# Side-chain changes in a minibinder designed against a Streptomyces glyoxalase

The target is a glyoxalase from an unclassified Streptomyces, and the sequence used may represent one domain of the protein. Its site is a patch of strands and loops with a largely nonpolar centre and arginines around the rim.

Target sequence: MFVTLDDIRLTAPAGCGATLRTFYAELLGMREVTGPPVLAVRGGCWLTGEHGSAQLHLGIETPGPGTRTHPALRVRDIDALADRLRSHRAPVVWDDKHPGERRFYSLDPAGNRLEFLTPTD

Starting design, a helical minibinder of 89 residues: GLEDLVFKLFQKLLQAANRKPPDEEAEKMIQELFRLVMELEDTDEDDEKAEKKLFKKAYKIMKKLIERYGEDVDDEEIRALFEEVEKLL

A model of the two together, with the target as the first chain:
Amino acid sequence: MFVTLDDIRLTAPAGCGATLRTFYAELLGMREVTGPPVLAVRGGCWLTGEHGSAQLHLGIETPGPGTRTHPALRVRDIDALADRLRSHRAPVVWDDKHPGERRFYSLDPAGNRLEFLTPTD
Amino acid sequence: GLEDLVFKLFQKLLQAANRKPPDEEAEKMIQELFRLVMELEDTDEDDEKAEKKLFKKAYKIMKKLIERYGEDVDDEEIRALFEEVEKLL
Repeated sequence: MFVTLDDIRLTAPAGCGATLRTFYAELLGMREVTGPPVLAVRGGCWLTGEHGSAQLHLGIETPGPGTRTHPALRVRDIDALADRLRSHRAPVVWDDKHPGERRFYSLDPAGNRLEFLTPTD
Repeated sequence: GLEDLVFKLFQKLLQAANRKPPDEEAEKMIQELFRLVMELEDTDEDDEKAEKKLFKKAYKIMKKLIERYGEDVDDEEIRALFEEVEKLL
């Protein structure tokens, strides 16, 4: 039996505002898609990566207890993304402790932690 | 633990700052605070001296951000979280 990943949910205060849509759609290059109909009535938005490679749901929920769980997103041009994020108020912290990978951490405007990575070949 | 409380307080301060117009000084403090949070996660819990030094640095920055944004929204919640952090230092 194989389990298929449906989506990863992130918390957004008061729903999926313009700032969060700009961050994910314009800065990260994701596309907003129509979420499942039964969930659409609760608000928020669904986002997917290139060719549907990742699905994120920005939902209106009370945050759980302090969690460090976060999405990890593969990036083709990681330096360009880091520069774009820094120029748009997102903090960037590089993690160079893992040979064979380049990665950095950032935060979306709601404070959700994000990890971006690319293999080094 | 204290790391989780610091990150939760940091998230609240970030949200408050993002509801206000861009502020280059605050953005520098947020960048440094995020760096300190990530460094705390990489610090051995058995090295209490190094860990406490990092928490003190983060505390100073959080205090400045609270002075800057703590009067806007969620002030009572931000103060409560800050007091919990102070109690544990």

All structures and binding outcomes described here come from computation, not from measurement.

At the start, binder helix 1 lays Phe7, Phe10 and Leu14 against target Leu107, while helix 2 sets Phe34 and Met38 against target Val93 and Tyr105. Binder Glu3, Glu27 and Glu41 form salt bridges with target Arg68, Arg89 and Arg113, respectively. Each trial applies two changes together to the best design so far, so explanations involving either change alone are inferences.

## Helix 1 beside target Leu107

Trial 1 changes Leu14 to His and Glu86 to Lys, and scores about level with the starting design, which is retained. His14 still rests on target Leu107, and adds contact with target Pro91 and a hydrogen bond to the target Arg89 backbone. Contacts lost nearby on helix 1 may offset these gains. Binder position 86, on helix 4, has no lasting contact with the target in either form.

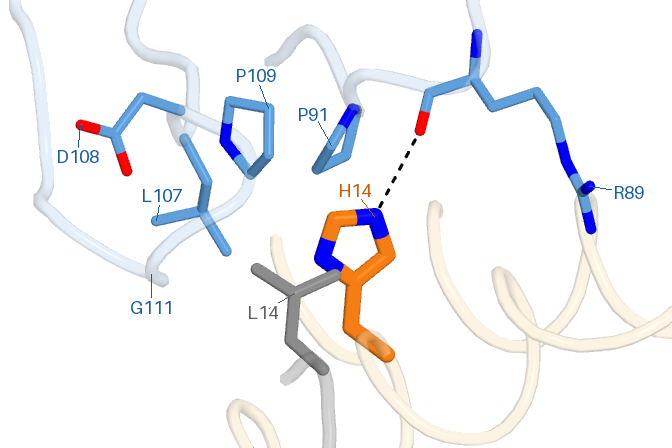
Leu14 to His, with the old side chain in gray, the new one in orange, and target residues including Arg89, Pro91 and Leu107 in blue. Throughout, dashed lines are the polar contacts of just the one model drawn; the text goes by what most predictions agree on, which may be fewer bonds.

Trial 2, Phe7 to Arg with Glu27 to Asp, scores above the starting design and becomes the best design so far. Position 7 leaves target Leu107 to lie against target Arg68, while the shorter Asp27 preserves the salt bridge to target Arg89. The contacts do not readily explain the gain, since two positive charges now sit close together and binder Glu3 loses its salt bridge.

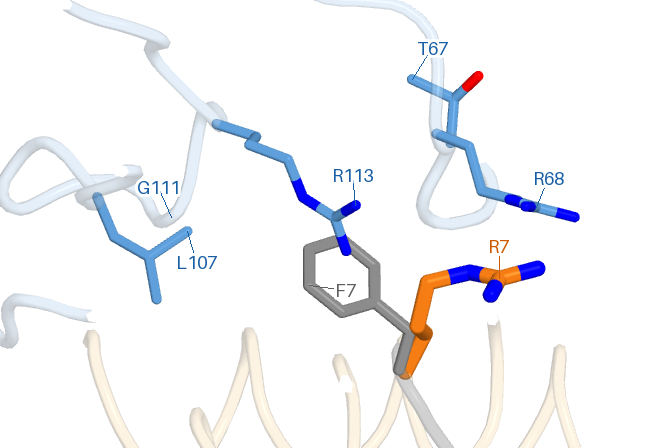
Phe7 to Arg, shown with target Arg68, Leu107 and Arg113.

## The nonpolar centre and its rim

In trial 3, Pro22 to Ile and Glu41 to Gly are predicted to be strongly damaging. Ile22, in the loop after helix 1, still touches target Arg89. Glu41 by now pairs with both target Arg68 and Arg113, whereas glycine offers only a backbone hydrogen bond to Arg68. The binder shifts on the target, plausibly because it has lost a charged anchor and glycine supports a helix poorly.

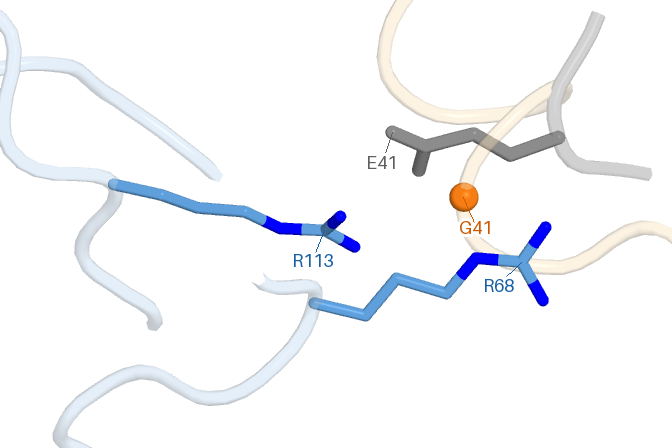
Glu41 to Gly, shown with target Arg68 and Arg113.

Trial 4 combines Ala17 to Trp with Phe34 to Trp and scores below the best design so far. Trp17, on helix 1, leans on target Arg89 but loses the backbone hydrogen bond to it. Trp34 covers the same central patch as phenylalanine, and binder Gln11 and Gln15 lose their hydrogen bonds to target Ala110. The larger rings may disturb how the helices sit.

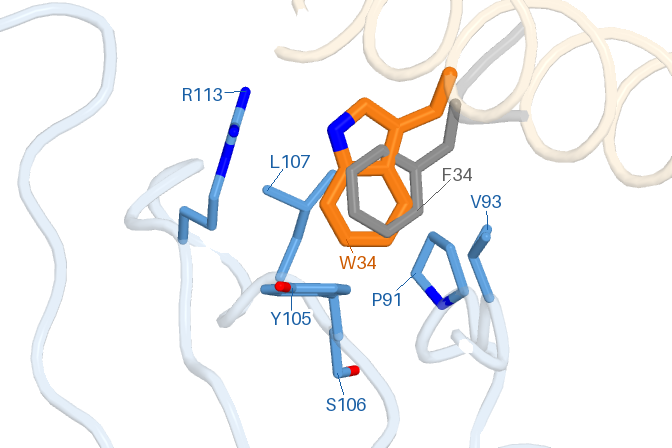
Phe34 to Trp, shown with target Pro91, Val93, Tyr105 and Leu107.

Ile30 to Phe and Val37 to Asp, in trial 5, are predicted to be damaging. Both original helix 2 residues only graze the target. Phe30 makes no stable contact, while Asp37 gains a salt bridge to target Arg113. That gain may be outweighed by aspartate's low helix propensity or by altered packing within the binder.

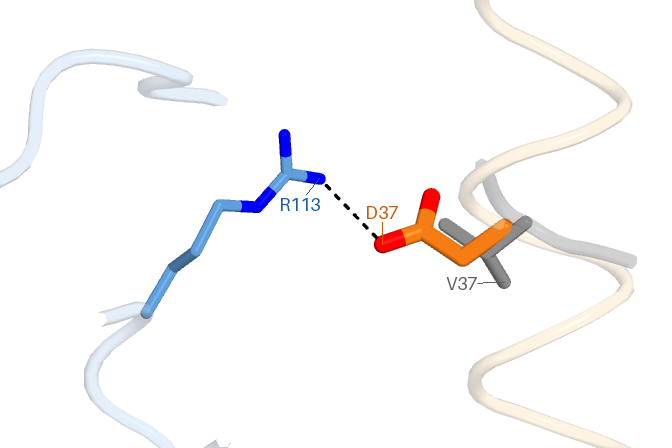
Val37 to Asp, shown with target Arg113.

Trial 6 changes Gln15 to Ile and Met38 to Leu; the pair is predicted to be advantageous and is carried forward. Ile15, on helix 1, stays against target Ala110 but gives up a hydrogen bond to its backbone. Leu38 meets target Val93 and Tyr105, as methionine does. With no new partners, the benefit may come from less flexible nonpolar side chains fitting the same surfaces.

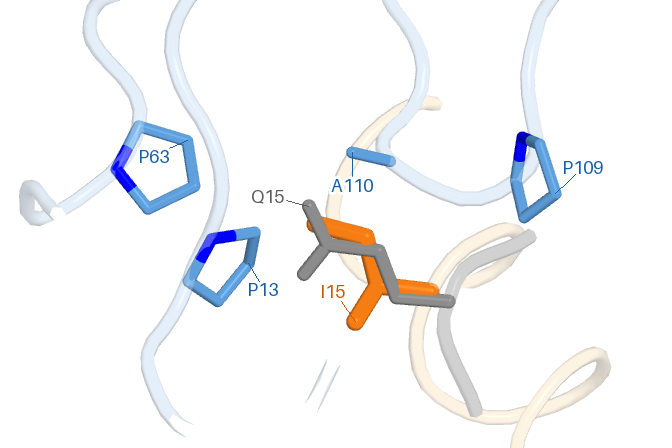
Gln15 to Ile, shown with target Pro63, Pro109 and Ala110.

## The binder loop and helix 2 near target Arg113

With Pro21 to Tyr and Glu41 to Arg, trial 7 scores far below the best design so far. Loop position 21 only brushes target Arg89 before and after. Arg41 forfeits the salt bridges to target Arg68 and Arg113 and brings its own positive charge near the latter, making charge reversal the likely cause.

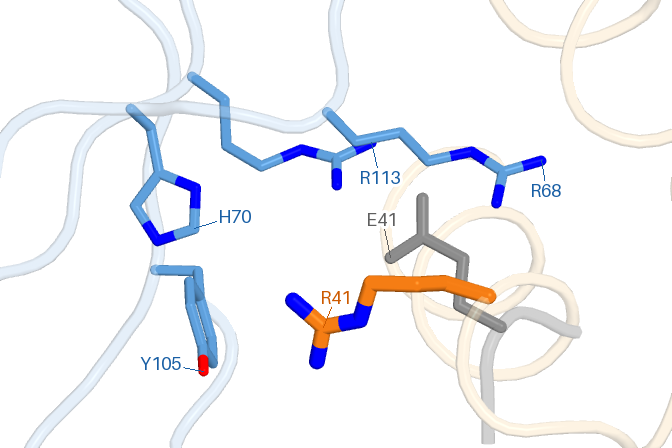
Glu41 to Arg, shown with target Arg68, His70, Tyr105 and Arg113.

Trial 8, Pro21 to Thr with Glu41 to Gln, is predicted to be damaging. Thr21 remains at the margin of the interface. Gln41 touches target Arg68 and hydrogen bonds to target Arg113, but a neutral amide cannot form salt bridges. Because glutamine closely matches glutamate in shape, the result suggests that the charge itself matters.

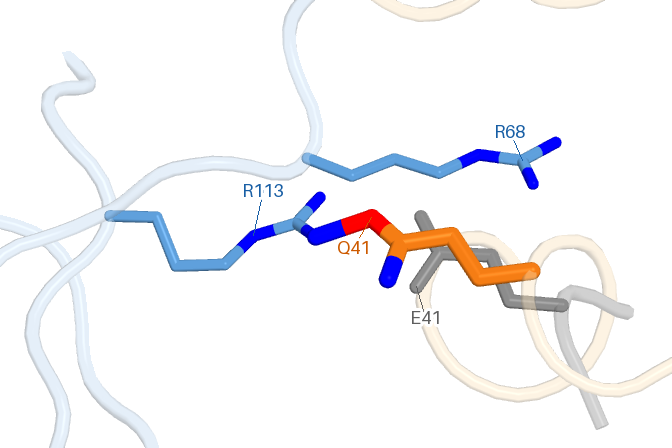
Glu41 to Gln, shown with target Arg68 and Arg113.

## The target loops and neighbouring strands

Trial 9 changes Gln11 to Tyr and Leu38 to Ile and scores below the best design so far. Tyr11, on helix 1, trades a hydrogen bond to the target Ala110 backbone for contact with target Gly66, Leu107 and Gly111. Ile38 keeps leucine's partners. Either the lost hydrogen bond or isoleucine's different branching could be responsible.

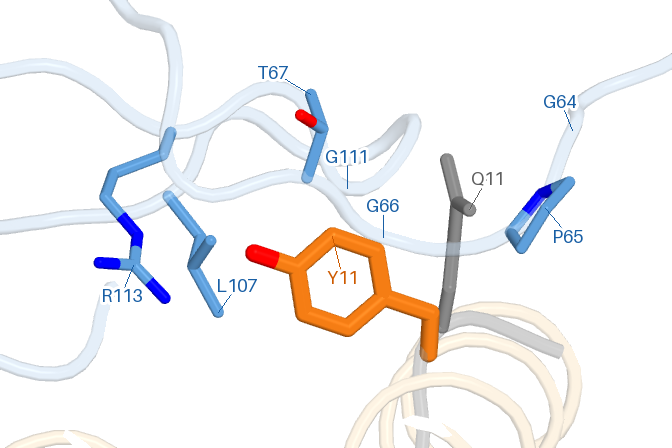
Gln11 to Tyr, shown with target Gly66, Leu107 and Gly111.

In trial 10, Pro22 to Val and Asp27 to Arg are predicted to be damaging. Both positions remain against target Arg89, but its salt bridge to position 27 disappears, as does its hydrogen bond to the backbone of binder Ala17. This target arginine probably prefers an acidic neighbour, although removing proline may also loosen the binder loop.

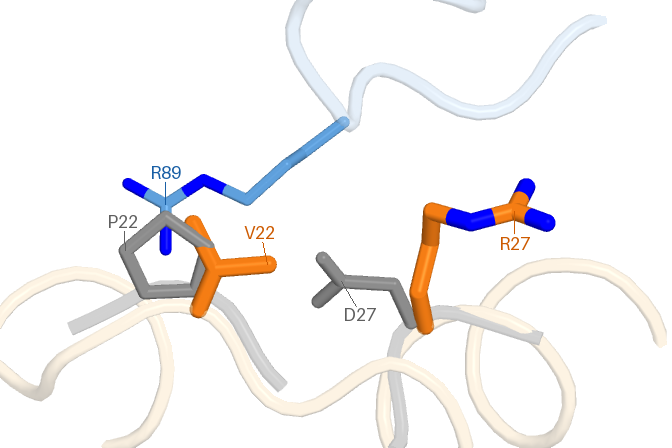
Asp27 to Arg and Pro22 to Val, shown with target Arg89.

Trial 11 pairs Asn18 to Ile with Gln31 to Trp and scores below the best design so far. Ile18, on helix 1, extends its contact from target Pro109 to include Ala110. Trp31, on helix 2, spreads over target Arg89, Ala90 and Pro91 but loses glutamine's hydrogen bond to the target Val92 backbone. Binder Gln11 and Ala17 also lose hydrogen bonds, and the added nonpolar contact apparently does not compensate.

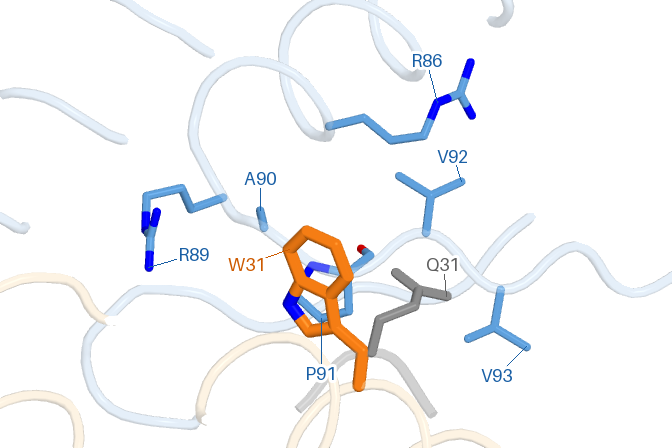
Gln31 to Trp, shown with target Arg89, Ala90, Pro91 and Val92.

Arg7 to His and Leu38 to Arg, in trial 12, are predicted to be severely damaging. The binder cannot be placed reliably on the target, so its new contacts are unknown. One possibility is that arginine is a poor replacement for a leucine resting on target Val93 and Tyr105, especially with target Arg113 nearby. Replacing Arg7, which lies against target Gly66, may also contribute.

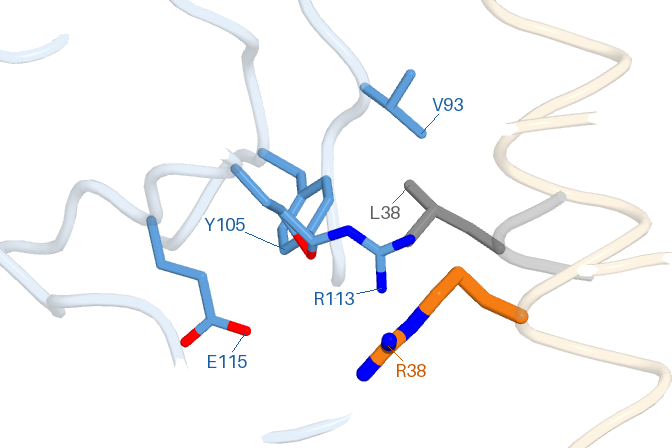
Leu38 to Arg, shown with target Val93, Tyr105, Arg113 and Glu115.

Trial 13 changes Asn18 to Glu and Phe34 to Met and scores far below the best design so far. Glu18 still touches target Pro109, and Met34 reaches the same target residues as phenylalanine, so the contacts leave the drop unexplained. A flexible chain may fill the central patch less well than a flat ring, or the new charge at position 18 may be costly.

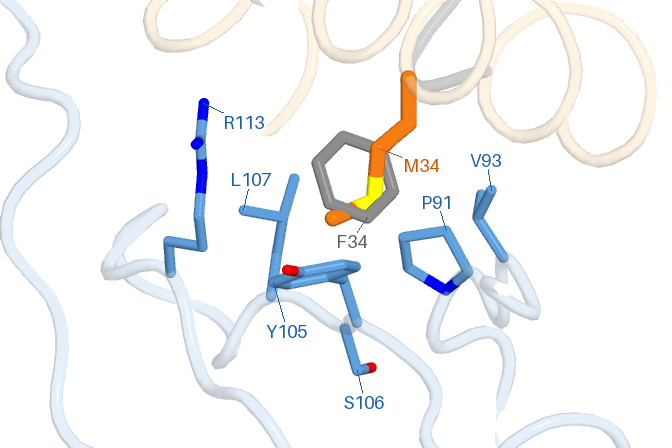
Phe34 to Met, shown with target Pro91, Val93, Tyr105 and Leu107.

Trial 14, Lys8 to Ala with Gln11 to Arg, scores above the best design so far and replaces it. Arg11 keeps the hydrogen bond to the target Ala110 backbone, adds others to the target Gly64 backbone and target Asn112, and lies against target Pro63 and Gly111. Its length and multiple hydrogen-bond donors appear suited to bridging these loops. Also on helix 1, Ala8 settles on target Pro65, whereas lysine only skims target Gly66, and binder Arg19 gains a hydrogen bond to the backbone of target Ala14.

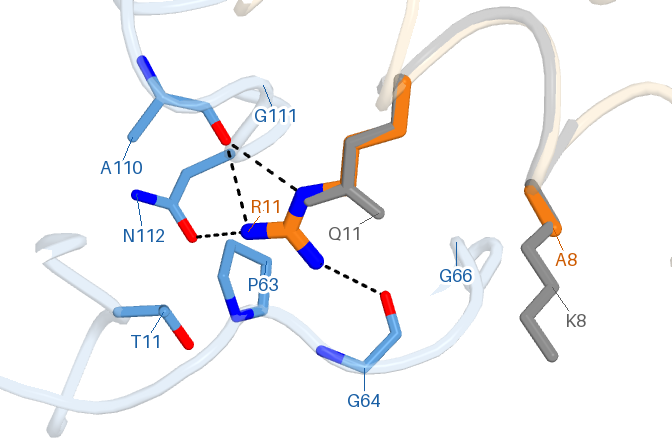
Gln11 to Arg and Lys8 to Ala, shown with target Pro63, Gly64, Ala110 and Asn112.

In trial 15, Ile15 to Glu and Gln31 to Asp are predicted to be strongly damaging. Glu15 largely withdraws from target Pro63 and Ala110, and binder Arg11 loses its hydrogen bonds to target Gly64 and Asn112. Asp31 retains the bond to the target Val92 backbone and adds a salt bridge to target Arg86. The likelier problem is therefore the charge placed against a nonpolar surface at position 15.

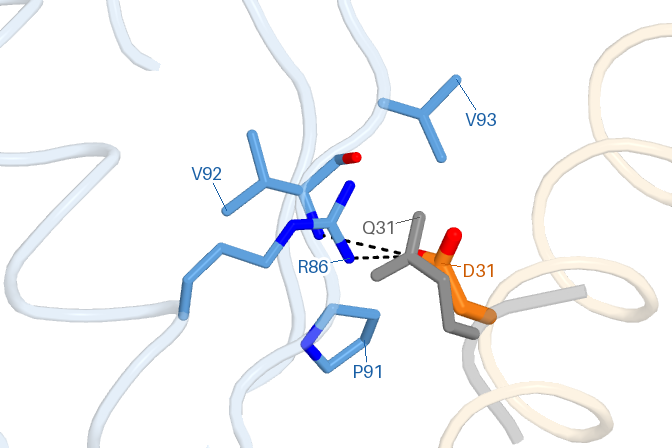
Gln31 to Asp, shown with target Arg86, Pro91 and Val92.

## The edges around target Arg89 and Arg68

With Ala17 to Pro and Pro22 to Gln, trial 16 scores far below the best design so far. Gln22 stays against target Arg89, but position 17 loses its backbone hydrogen bond to that residue. The binder moves, and its Ala8 parts from target Pro65. Proline lacks a backbone amide hydrogen and may distort the end of helix 1.

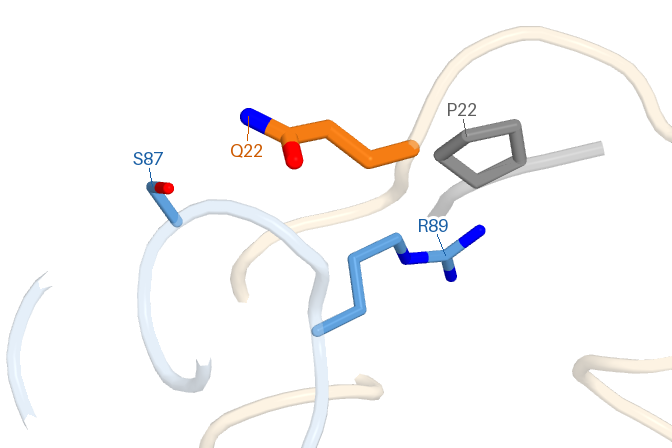
Pro22 to Gln, shown with target Ser87 and Arg89.

Trial 17, Asp27 to Gln with Glu41 to Tyr, is predicted to be damaging. Gln27 touches target Arg89 and hydrogen bonds to the target Arg86 backbone, while Tyr41 rests on target Arg68 and Arg113. Both positions lose their salt bridges, suggesting that neutral contact is an incomplete substitute for charge pairing.

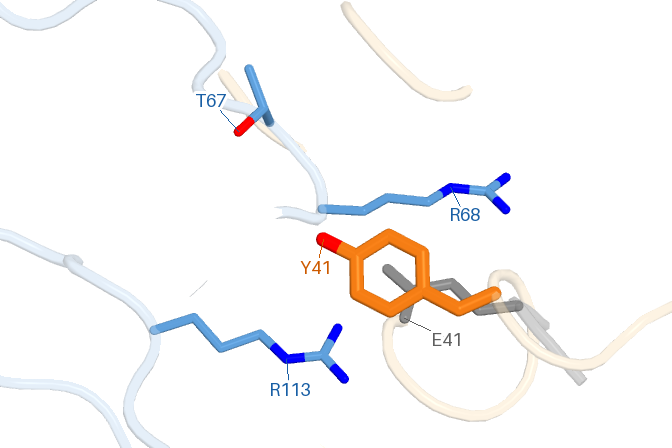
Glu41 to Tyr, shown with target Thr67, Arg68 and Arg113.

Trial 18 changes Asp23 to Trp and Asp27 to Phe and scores far below the best design so far. Loop position 23 loses its faint contact with target Arg89, and Phe27 meets that arginine without a salt bridge. Binder Glu24 takes over the pairing, but the binder shifts and its Arg7 and Ala8 lose their contacts. Asp27 may thus help position the whole interface.

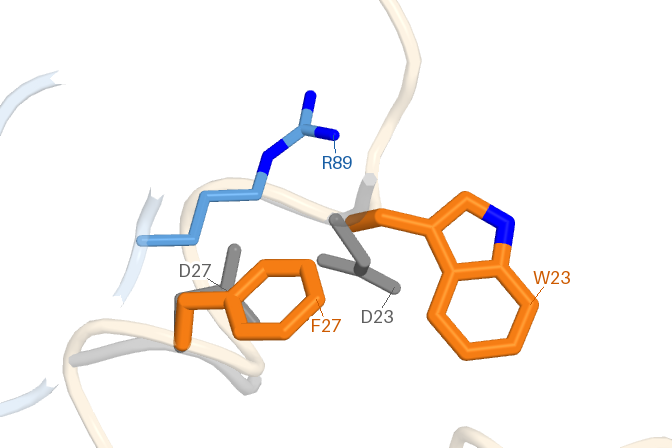
Asp27 to Phe and Asp23 to Trp, shown with target Arg89.

Glu3 to Arg and Arg11 to Trp, in trial 19, are predicted to be strongly damaging. Position 3, on helix 1, loses its glancing contact with target Arg68. Trp11 preserves the hydrogen bonds to the backbones of target Gly64 and Ala110, but not the one to target Asn112, and binder Arg7 ends up near the like charge of target Arg113. A bulky ring between the loops and extra positive charge near the rim could both contribute.

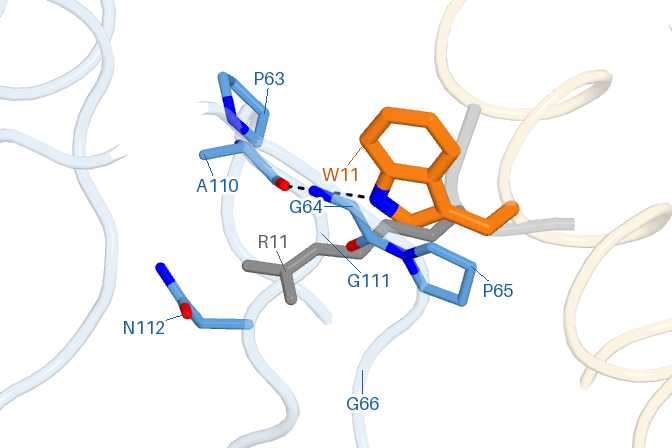
Arg11 to Trp, shown with target Pro63, Gly64, Ala110 and Asn112.

## The whole interface

The best design overall comes from trial 14 and scores far above the start, with a confidently predicted interface. It carries Phe7 to Arg, Lys8 to Ala, Gln11 to Arg, Gln15 to Ile, Glu27 to Asp and Met38 to Leu.

Final sequence: GLEDLVRALFRKLLIAANRKPPDEEADKMIQELFRLVLELEDTDEDDEKAEKKLFKKAYKIMKKLIERYGEDVDDEEIRALFEEVEKLL

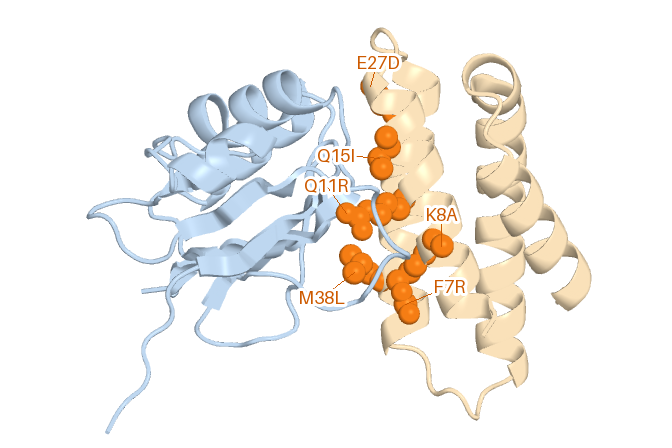
The final complex, with the target in pale blue, the binder in pale orange and side chains that differ from the start as orange spheres.

Although no change is tested alone, the predictions favor a nonpolar centre: binder Phe34 over target Pro91, Val93 and Tyr105 through Leu107, binder Leu38 beside it, and binder Phe10 and Leu14 on target Leu107. Histidine is predicted to be tolerated at binder position 14. Facing the target loops, they favor a binder with a small Ala8, a nonpolar Ile15 and a long hydrogen-bond donor in Arg11, with Gln31 bonding to the target backbone.

At the rim, the predictions favor acids at binder position 27, opposite target Arg89, and position 41, opposite target Arg68 and Arg113. They disfavor designs that neutralize or reverse those acids, place charge at binder position 15 or 38, replace Phe34 with tryptophan or methionine, add large aromatic rings at position 11 or 31, or put proline at position 17.